Substitutions in a minibinder against a Priestia koreensis flagellar protein

The target is a flagellar protein from Priestia koreensis.

Target sequence: MSEVANCPSCNQLFMKTAFRSMCDSCRKEEDRQFDLVYSFMRKRENRMATSHQITDATGVTEEMIFRFVKQGRLQITKFPNLGYPCDQCGALISQGKICDGCRNSLQRDLTSLADQEKKEESRRSNRGAYHTKNFNES

Starting binder sequence: QLAIIEAIIRAIREEFGDDDRYKRLEGKLFFILFDLEDEDDDDDDDAAEDAERAARQTFDQLERLAASSSQRAFLRFMRQMFIQAIREHIRLRQ

The two are predicted to dock like this:
Amino acid sequence: MSEVANCPSCNQLFMKTAFRSMCDSCRKEEDRQFDLVYSFMRKRENRMATSHQITDATGVTEEMIFRFVKQGRLQITKFPNLGYPCDQCGALISQGKICDGCRNSLQRDLTSLADQEKKEESRRSNRGAYHTKNFNES
Amino acid sequence: QLAIIEAIIRAIREEFGDDDRYKRLEGKLFFILFDLEDEDDDDDDDAAEDAERAARQTFDQLERLAASSSQRAFLRFMRQMFIQAIREHIRLRQ
């Protein structure tokens, strides 16, 4: 399950695997950028920095900082003003792909759809012998 | 002693840094180092026990990811040095 691929960052050929998604030199550069961010944040006066402030101080892009948070390399419980954007609404979050608000909206929408489907099946039962044992099984 | 802890984290990175699965565990190790550097929490006996417990839990996960007995032995040695450095750091504060 390895194959030769182009590195998404530098376009050089590398051996892609299930656990390796970029070439070694780009990975080492990411590690260097992480070390810059960590060295900045380990100072007490910088513990509360936002990703924008970290970018201004270190030159590491906000996208890279968001990646470090999403990876768990930067632990949000010690750096409370960090996070990464919700895929749906852009609010900063510390876990998952979408925020609690977007997740709750999705759950309400799915519940409403299931209730409407049950109503439609009840109405169809009054018209004839329609029956099914499938209720939105995944 | 904190310099020893940092050197251990970087040694693990050199051994396992080509594998994305270690990035979160590395972050947990740096988190322990950060907590030990934070002098505002230094008079709490629970903080010392919390640091050792977090280190053991993190090294348990690292050892399960090791691909060979040689890597597992390396991690067990690093674990011993990491926990010893935590204990010595706390002793020197007293």

All structures and outcomes here are computed, and none reflects a measured affinity.

Design 1 changes R to K at position 13, which is predicted to hurt binding severely. In the parent sequence, R13 on helix 1 lies against target D31 and forms a salt bridge with target D35. The variant has no reliable pose. Lysine keeps the charge, so arginine's reach and broad guanidinium group probably matter.

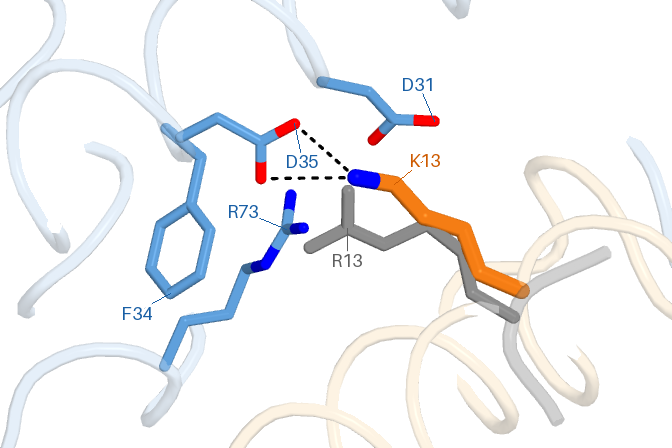
R to K at position 13 near target D31, D35 and R73, with the old side chain gray, the new one orange and target residues blue. Dashes in these pictures mark polar contacts in a single prediction; only those that persist from model to model count as bonds in the text.

Design 2, G to D at position 17, engages the target less strongly than the parent sequence in the model. G17, a loop residue, only grazes target R27, and the variant cannot be placed with confidence. The loop may need glycine's flexibility or small size.

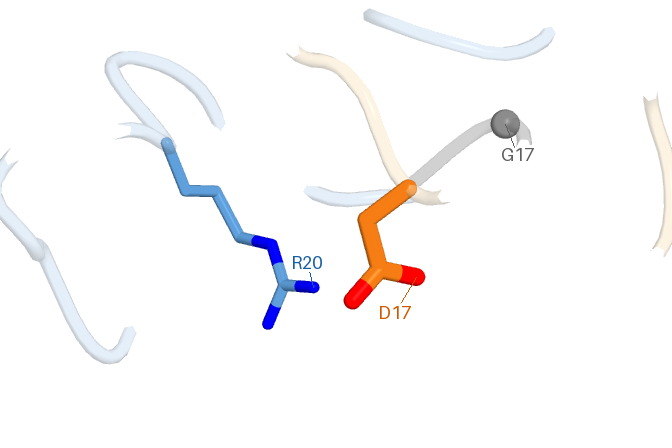
G to D at position 17, overlaid on the parent pose, with target R20.

Design 3, F to D at position 30, is predicted to rank far below the parent sequence. F30 on helix 2 rests against target F34 and Y38. No dependable pose remains, plausibly because a carboxylate is poorly suited to covering aromatic rings.

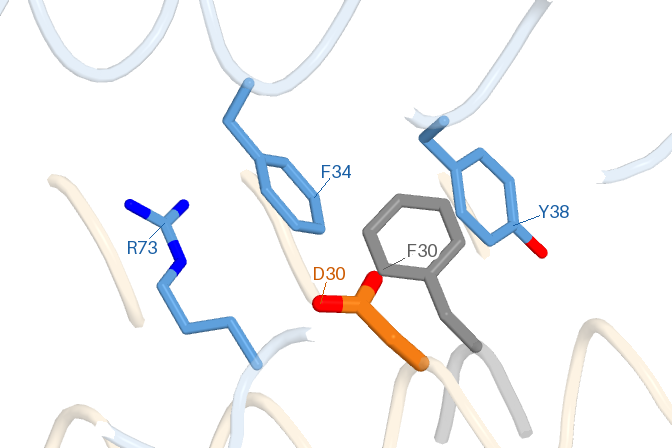
F to D at position 30, with target F34 and Y38.

Design 4, D to H at position 20, should bind less avidly than the parent sequence. D20, early in helix 2, touches target F19 and shares a backbone hydrogen bond with it. The variant's placement is uncertain, but losing negative charge near this arginine-rich surface is a possible cause.

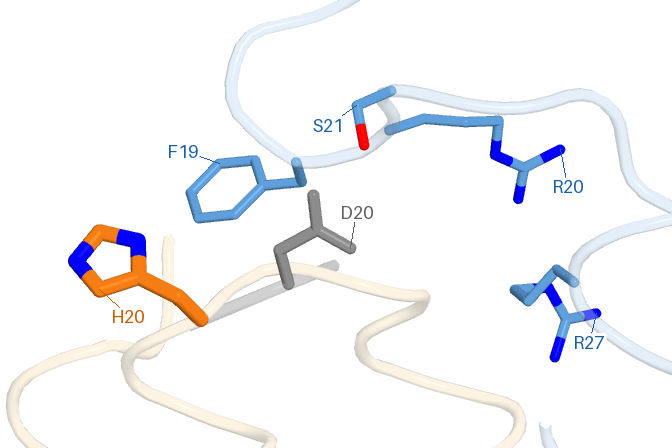
D to H at position 20, with target F19, R20 and S21.

Design 5 introduces E to A at position 6 and D to S at position 38, and predicted affinity falls sharply. Binder E6 pairs with target R42, and binder D38 with target R44, R47 and K78. Both charges disappear, no pose is well supported, and the two effects cannot be separated.

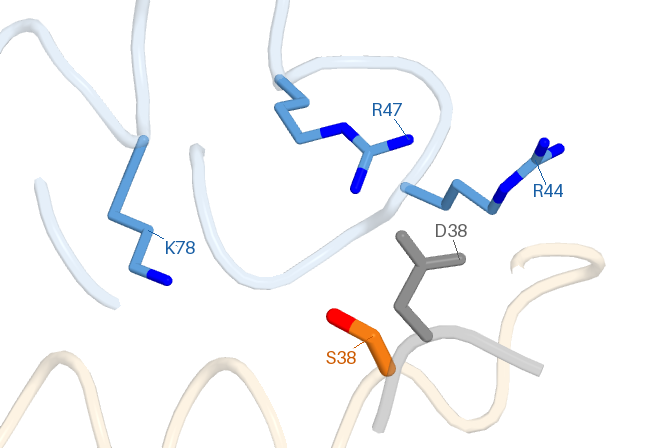
D to S at position 38, with target R44, R47 and K78.

Design 6, E to K at position 26, appears in the model to hurt binding greatly. E26 on helix 2 forms a salt bridge with target R73. The variant finds no settled pose, consistent with attraction turning into repulsion.

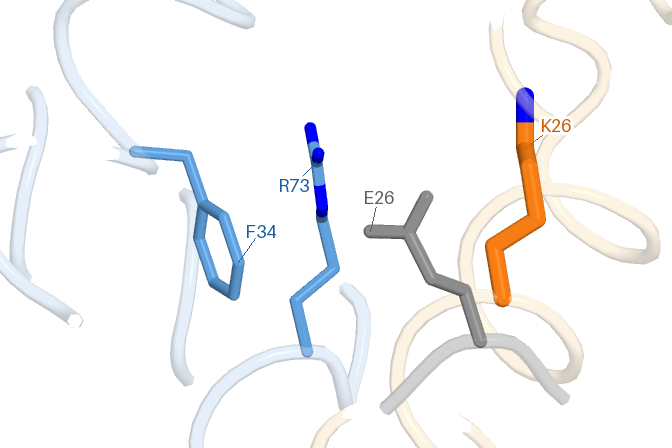
E to K at position 26, with target F34 and R73.

Design 7, with F to L at position 30 and E to D at position 37, is predicted to engage the target less strongly than the parent sequence. Leucine removes the ring facing target F34 and Y38, while aspartate shortens the acid that reaches target R42. The pose is unresolved, and either substitution could be responsible.

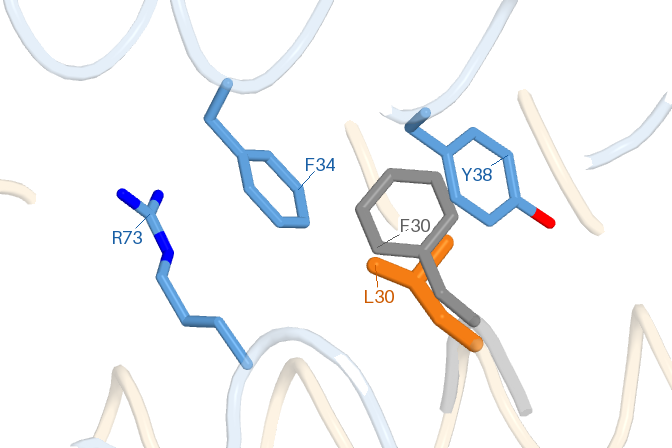
F to L at position 30, with target F34 and Y38.

Design 8, D to I at position 20, falls below the parent sequence in the predictions. Like histidine, isoleucine yields no trustworthy pose. A hydrophobic side chain seems not to compensate for the lost acid, despite the neighboring target F19.

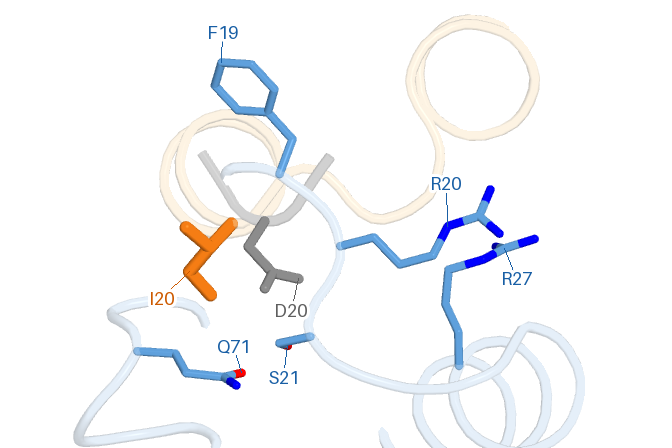
D to I at position 20, with target F19, R20 and S21.

Design 9, with R to P at position 10 and E to Q at position 26, is expected to bind less avidly. It removes the charges that pair with target D35 and R73, respectively, and proline may also distort helix 1. The variant is not reliably docked, and neither substitution is isolated.

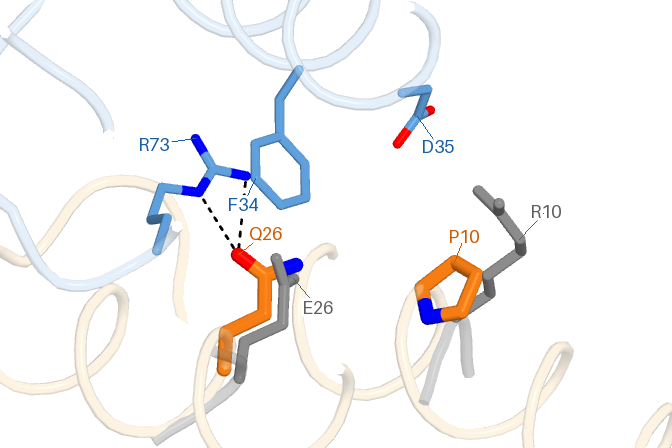
R to P at position 10 and E to Q at position 26, with target D35 and R73.

Design 10 introduces D to E at position 20, and predicted affinity holds about steady. E20 gives up the contacts with target F19 and only brushes target Q71. Set beside histidine and isoleucine, this suggests that negative charge matters more here than the exact contacts.

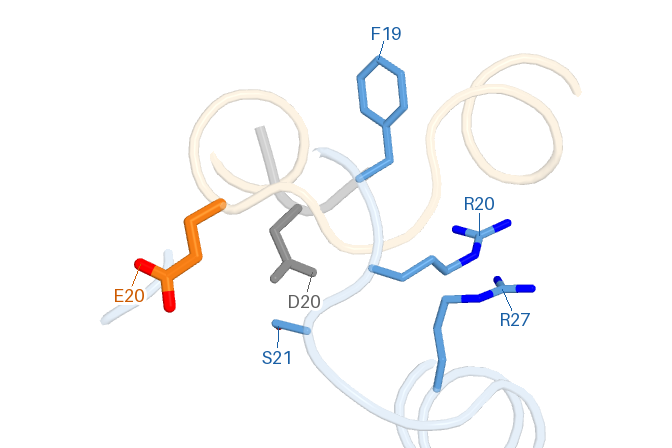
D to E at position 20, with target F19, R20 and S21.

Design 11, with R to P at position 24 and K to D at position 28, is predicted to help binding and becomes the parent sequence. Both sit on helix 2. P24, like R24, only skims target Q71, G72 and Q75, whereas D28 turns a faint contact with Q75 into a hydrogen bond. Binder D20 and G27 gain hydrogen bonds to target S21 and Q75, respectively, although binder F34 loses contact with target R47. Shedding positive charge beside a basic surface may help, but the credit belongs to the pair.

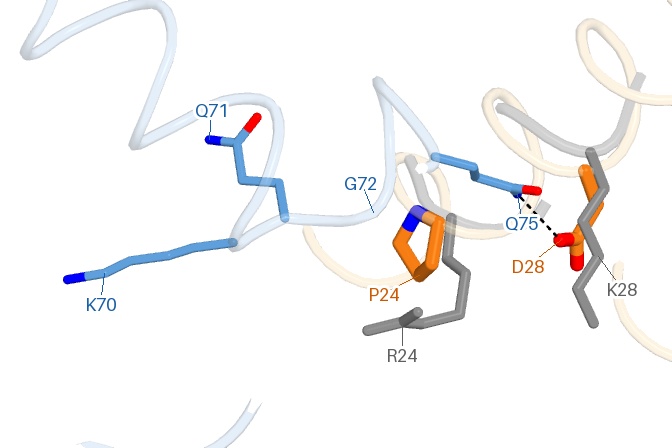
R to P at position 24 and K to D at position 28, with target K70, Q71, G72 and Q75.

Design 12, with G to A at position 17 and K to Y at position 23, engages the target far less strongly in the model. A17 makes only marginal contact with target R20 and R27. On helix 2, Y23 lies against target Q71 and R73, as K23 does. Binder D20 loses its hydrogen bonds to target S21, a shift that either substitution might cause.

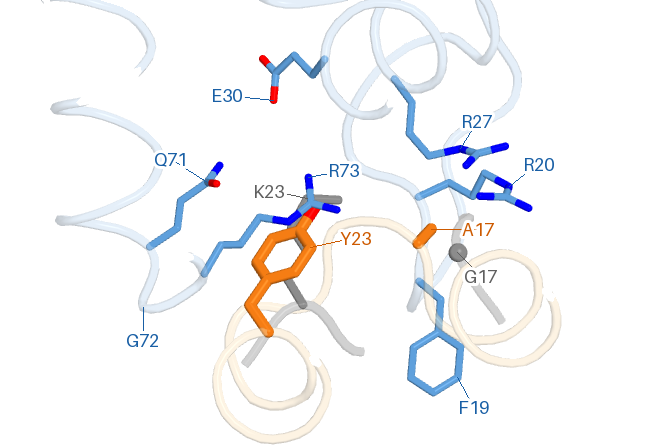
G to A at position 17 and K to Y at position 23, with target R20, R27, Q71 and R73.

Design 13, with K to R at position 23 and F to T at position 30, is predicted to rank below the parent sequence. R23 gains a salt bridge with target D31, but leaves target Q71 and sits near the like charges of target R27 and R73. T30 keeps contact with target Y38 but not target F34. Either repulsion or reduced aromatic packing could outweigh the new bridge.

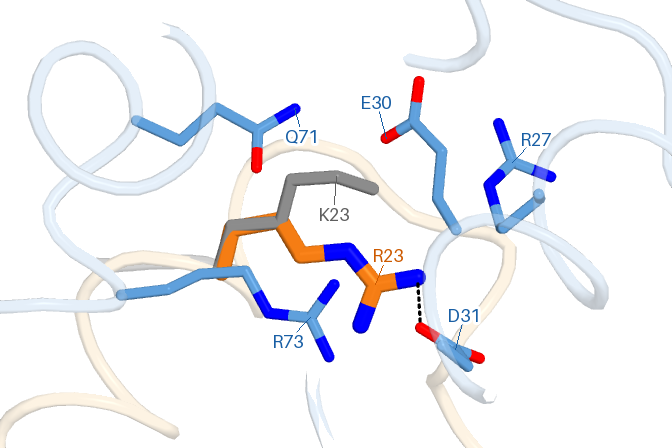
K to R at position 23, with target R27, D31, Q71 and R73.

Design 14, with F to M at position 31 and D to E at position 38, should bind more avidly and is carried forward. On helix 2, M31 retains the packing against target Q75 and K78, while E38 keeps the salt bridge with target R47 but drops the one with K78. Binder F34 regains target R47 and leaves target Y38, and binder G27 loses its hydrogen bond. Longer, more flexible chains may fit better, though the contacts do not clearly explain the gain.

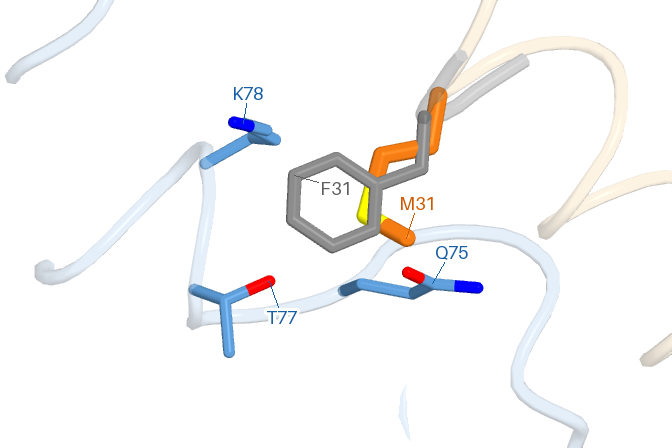
F to M at position 31, with target Q75, T77 and K78.

Design 15 introduces D to Q at position 35 and D to R at position 40, and predicted affinity barely changes. Binder Q35 trades a salt bridge with target K78 for a glancing contact. R40, in the loop after helix 2, loses the bridge to target R44 and finds no stable partner. These bridges seem dispensable, and the parent sequence stays.

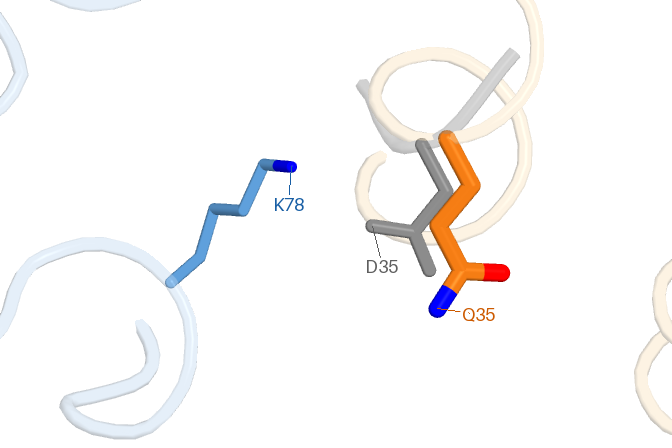
D to Q at position 35, with target K78.

Design 16, with R to V at position 21 and D to E at position 40, is predicted to hurt binding badly. E40 preserves the salt bridge with target R44, but V21 on helix 2 loses the packing of R21 against target F19. Binder D20 also loses its packing on F19 and its hydrogen bond to the target S21 backbone, while binder D19 moves against F19. This points to position 21, although it is not tested alone.

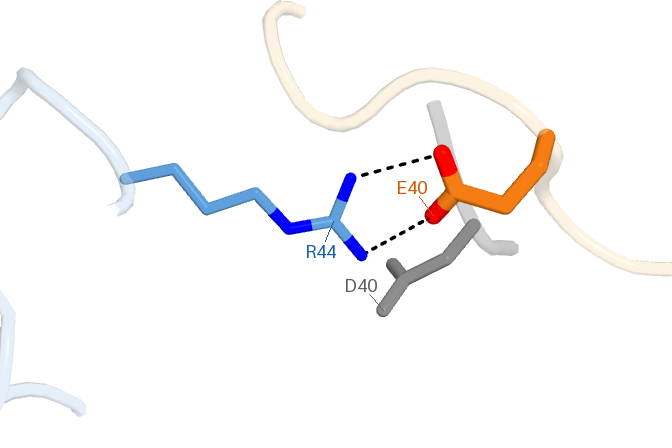
D to E at position 40, with target R44.

Design 17, K to Y at position 23 alone, is predicted to engage the target far less strongly than the parent sequence. Y23 still lies against target Q71 and R73, and binder E38 even gains a salt bridge with target R44, so the contacts do not account for the loss. Tyrosine may likewise have been enough to cause the drop in design 12.

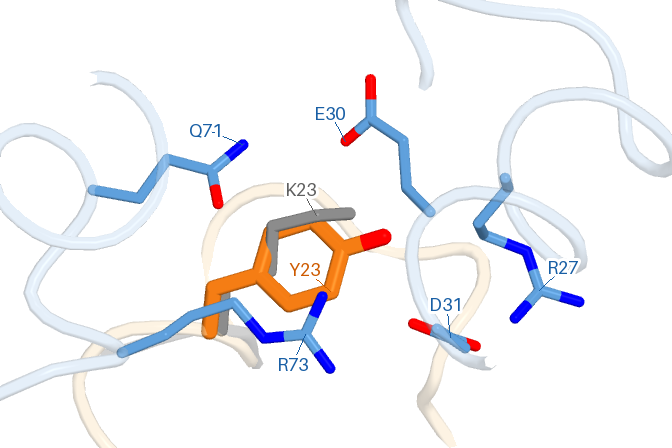
K to Y at position 23, with target D31, Q71 and R73.

Design 18, F to L at position 34, ranks above the parent sequence in the predictions and replaces it. L34 on helix 2 packs against the same target residues, R42, R47, K78 and F79. A smaller hydrophobic group may sit more comfortably among these long side chains.

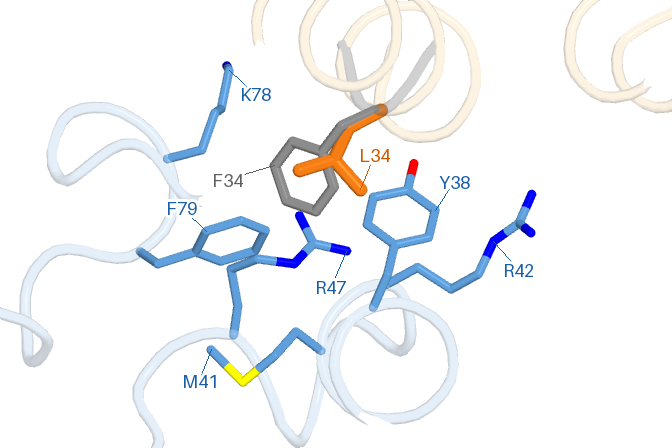
F to L at position 34, with target R42, R47, K78 and F79.

Design 19, D to E at position 20, should bind about as avidly as the parent sequence, which is retained. E20 keeps the hydrogen bonds with target F19 and S21 and adds packing against target R20 and S21. Again, either acid seems to serve.

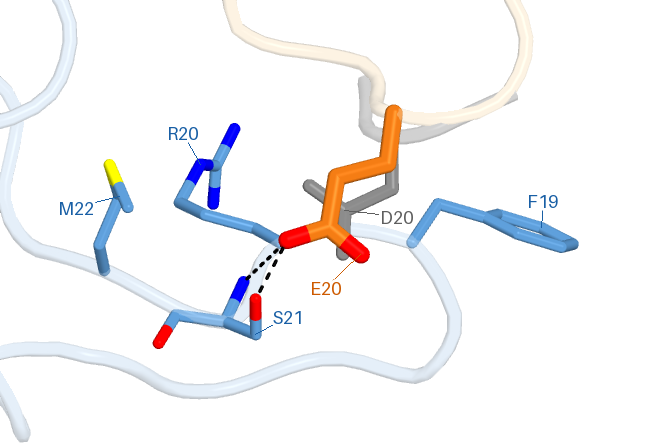
D to E at position 20, with target F19, R20 and S21.

Design 18 is the best overall, with a confidently modelled interface and far stronger predicted binding than the starting binder. It carries P24, D28, M31, L34 and E38.

Final binder sequence: QLAIIEAIIRAIREEFGDDDRYKPLEGDLFMILLDLEEEDDDDDDDAAEDAERAARQTFDQLERLAASSSQRAFLRFMRQMFIQAIREHIRLRQ

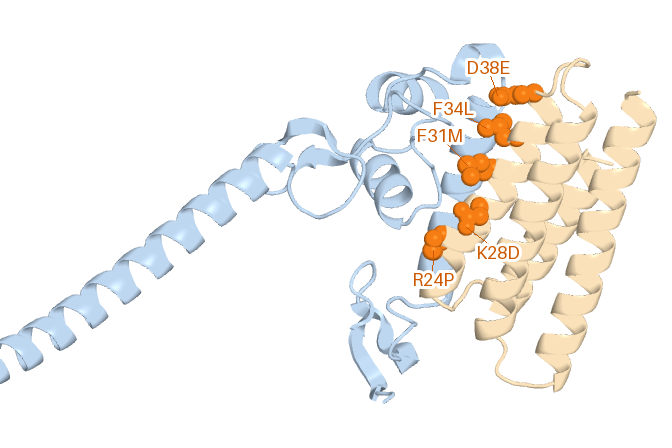
The final complex, with the target pale blue, the binder pale orange and side chains that differ from the start as orange spheres.

The predictions favor a largely acidic helix 2 with a few hydrophobic anchors. F30 covers target F34 and Y38, and L34 fits among target R42, R47, K78 and F79. Position 20 takes D or E beside target F19 and S21, and E26 pairs with target R73. On helix 1, R13 is preferred to lysine opposite target D31 and D35. P24 with D28, and M31 with E38, are favored as pairs. Combined substitutions give weaker support for keeping E6, R10, R21 and E37, while the acids at positions 35 and 40 appear replaceable.

The predictions argue against aspartate in place of G17 or F30, histidine or isoleucine at position 20, tyrosine in place of K23, and lysine at position 26.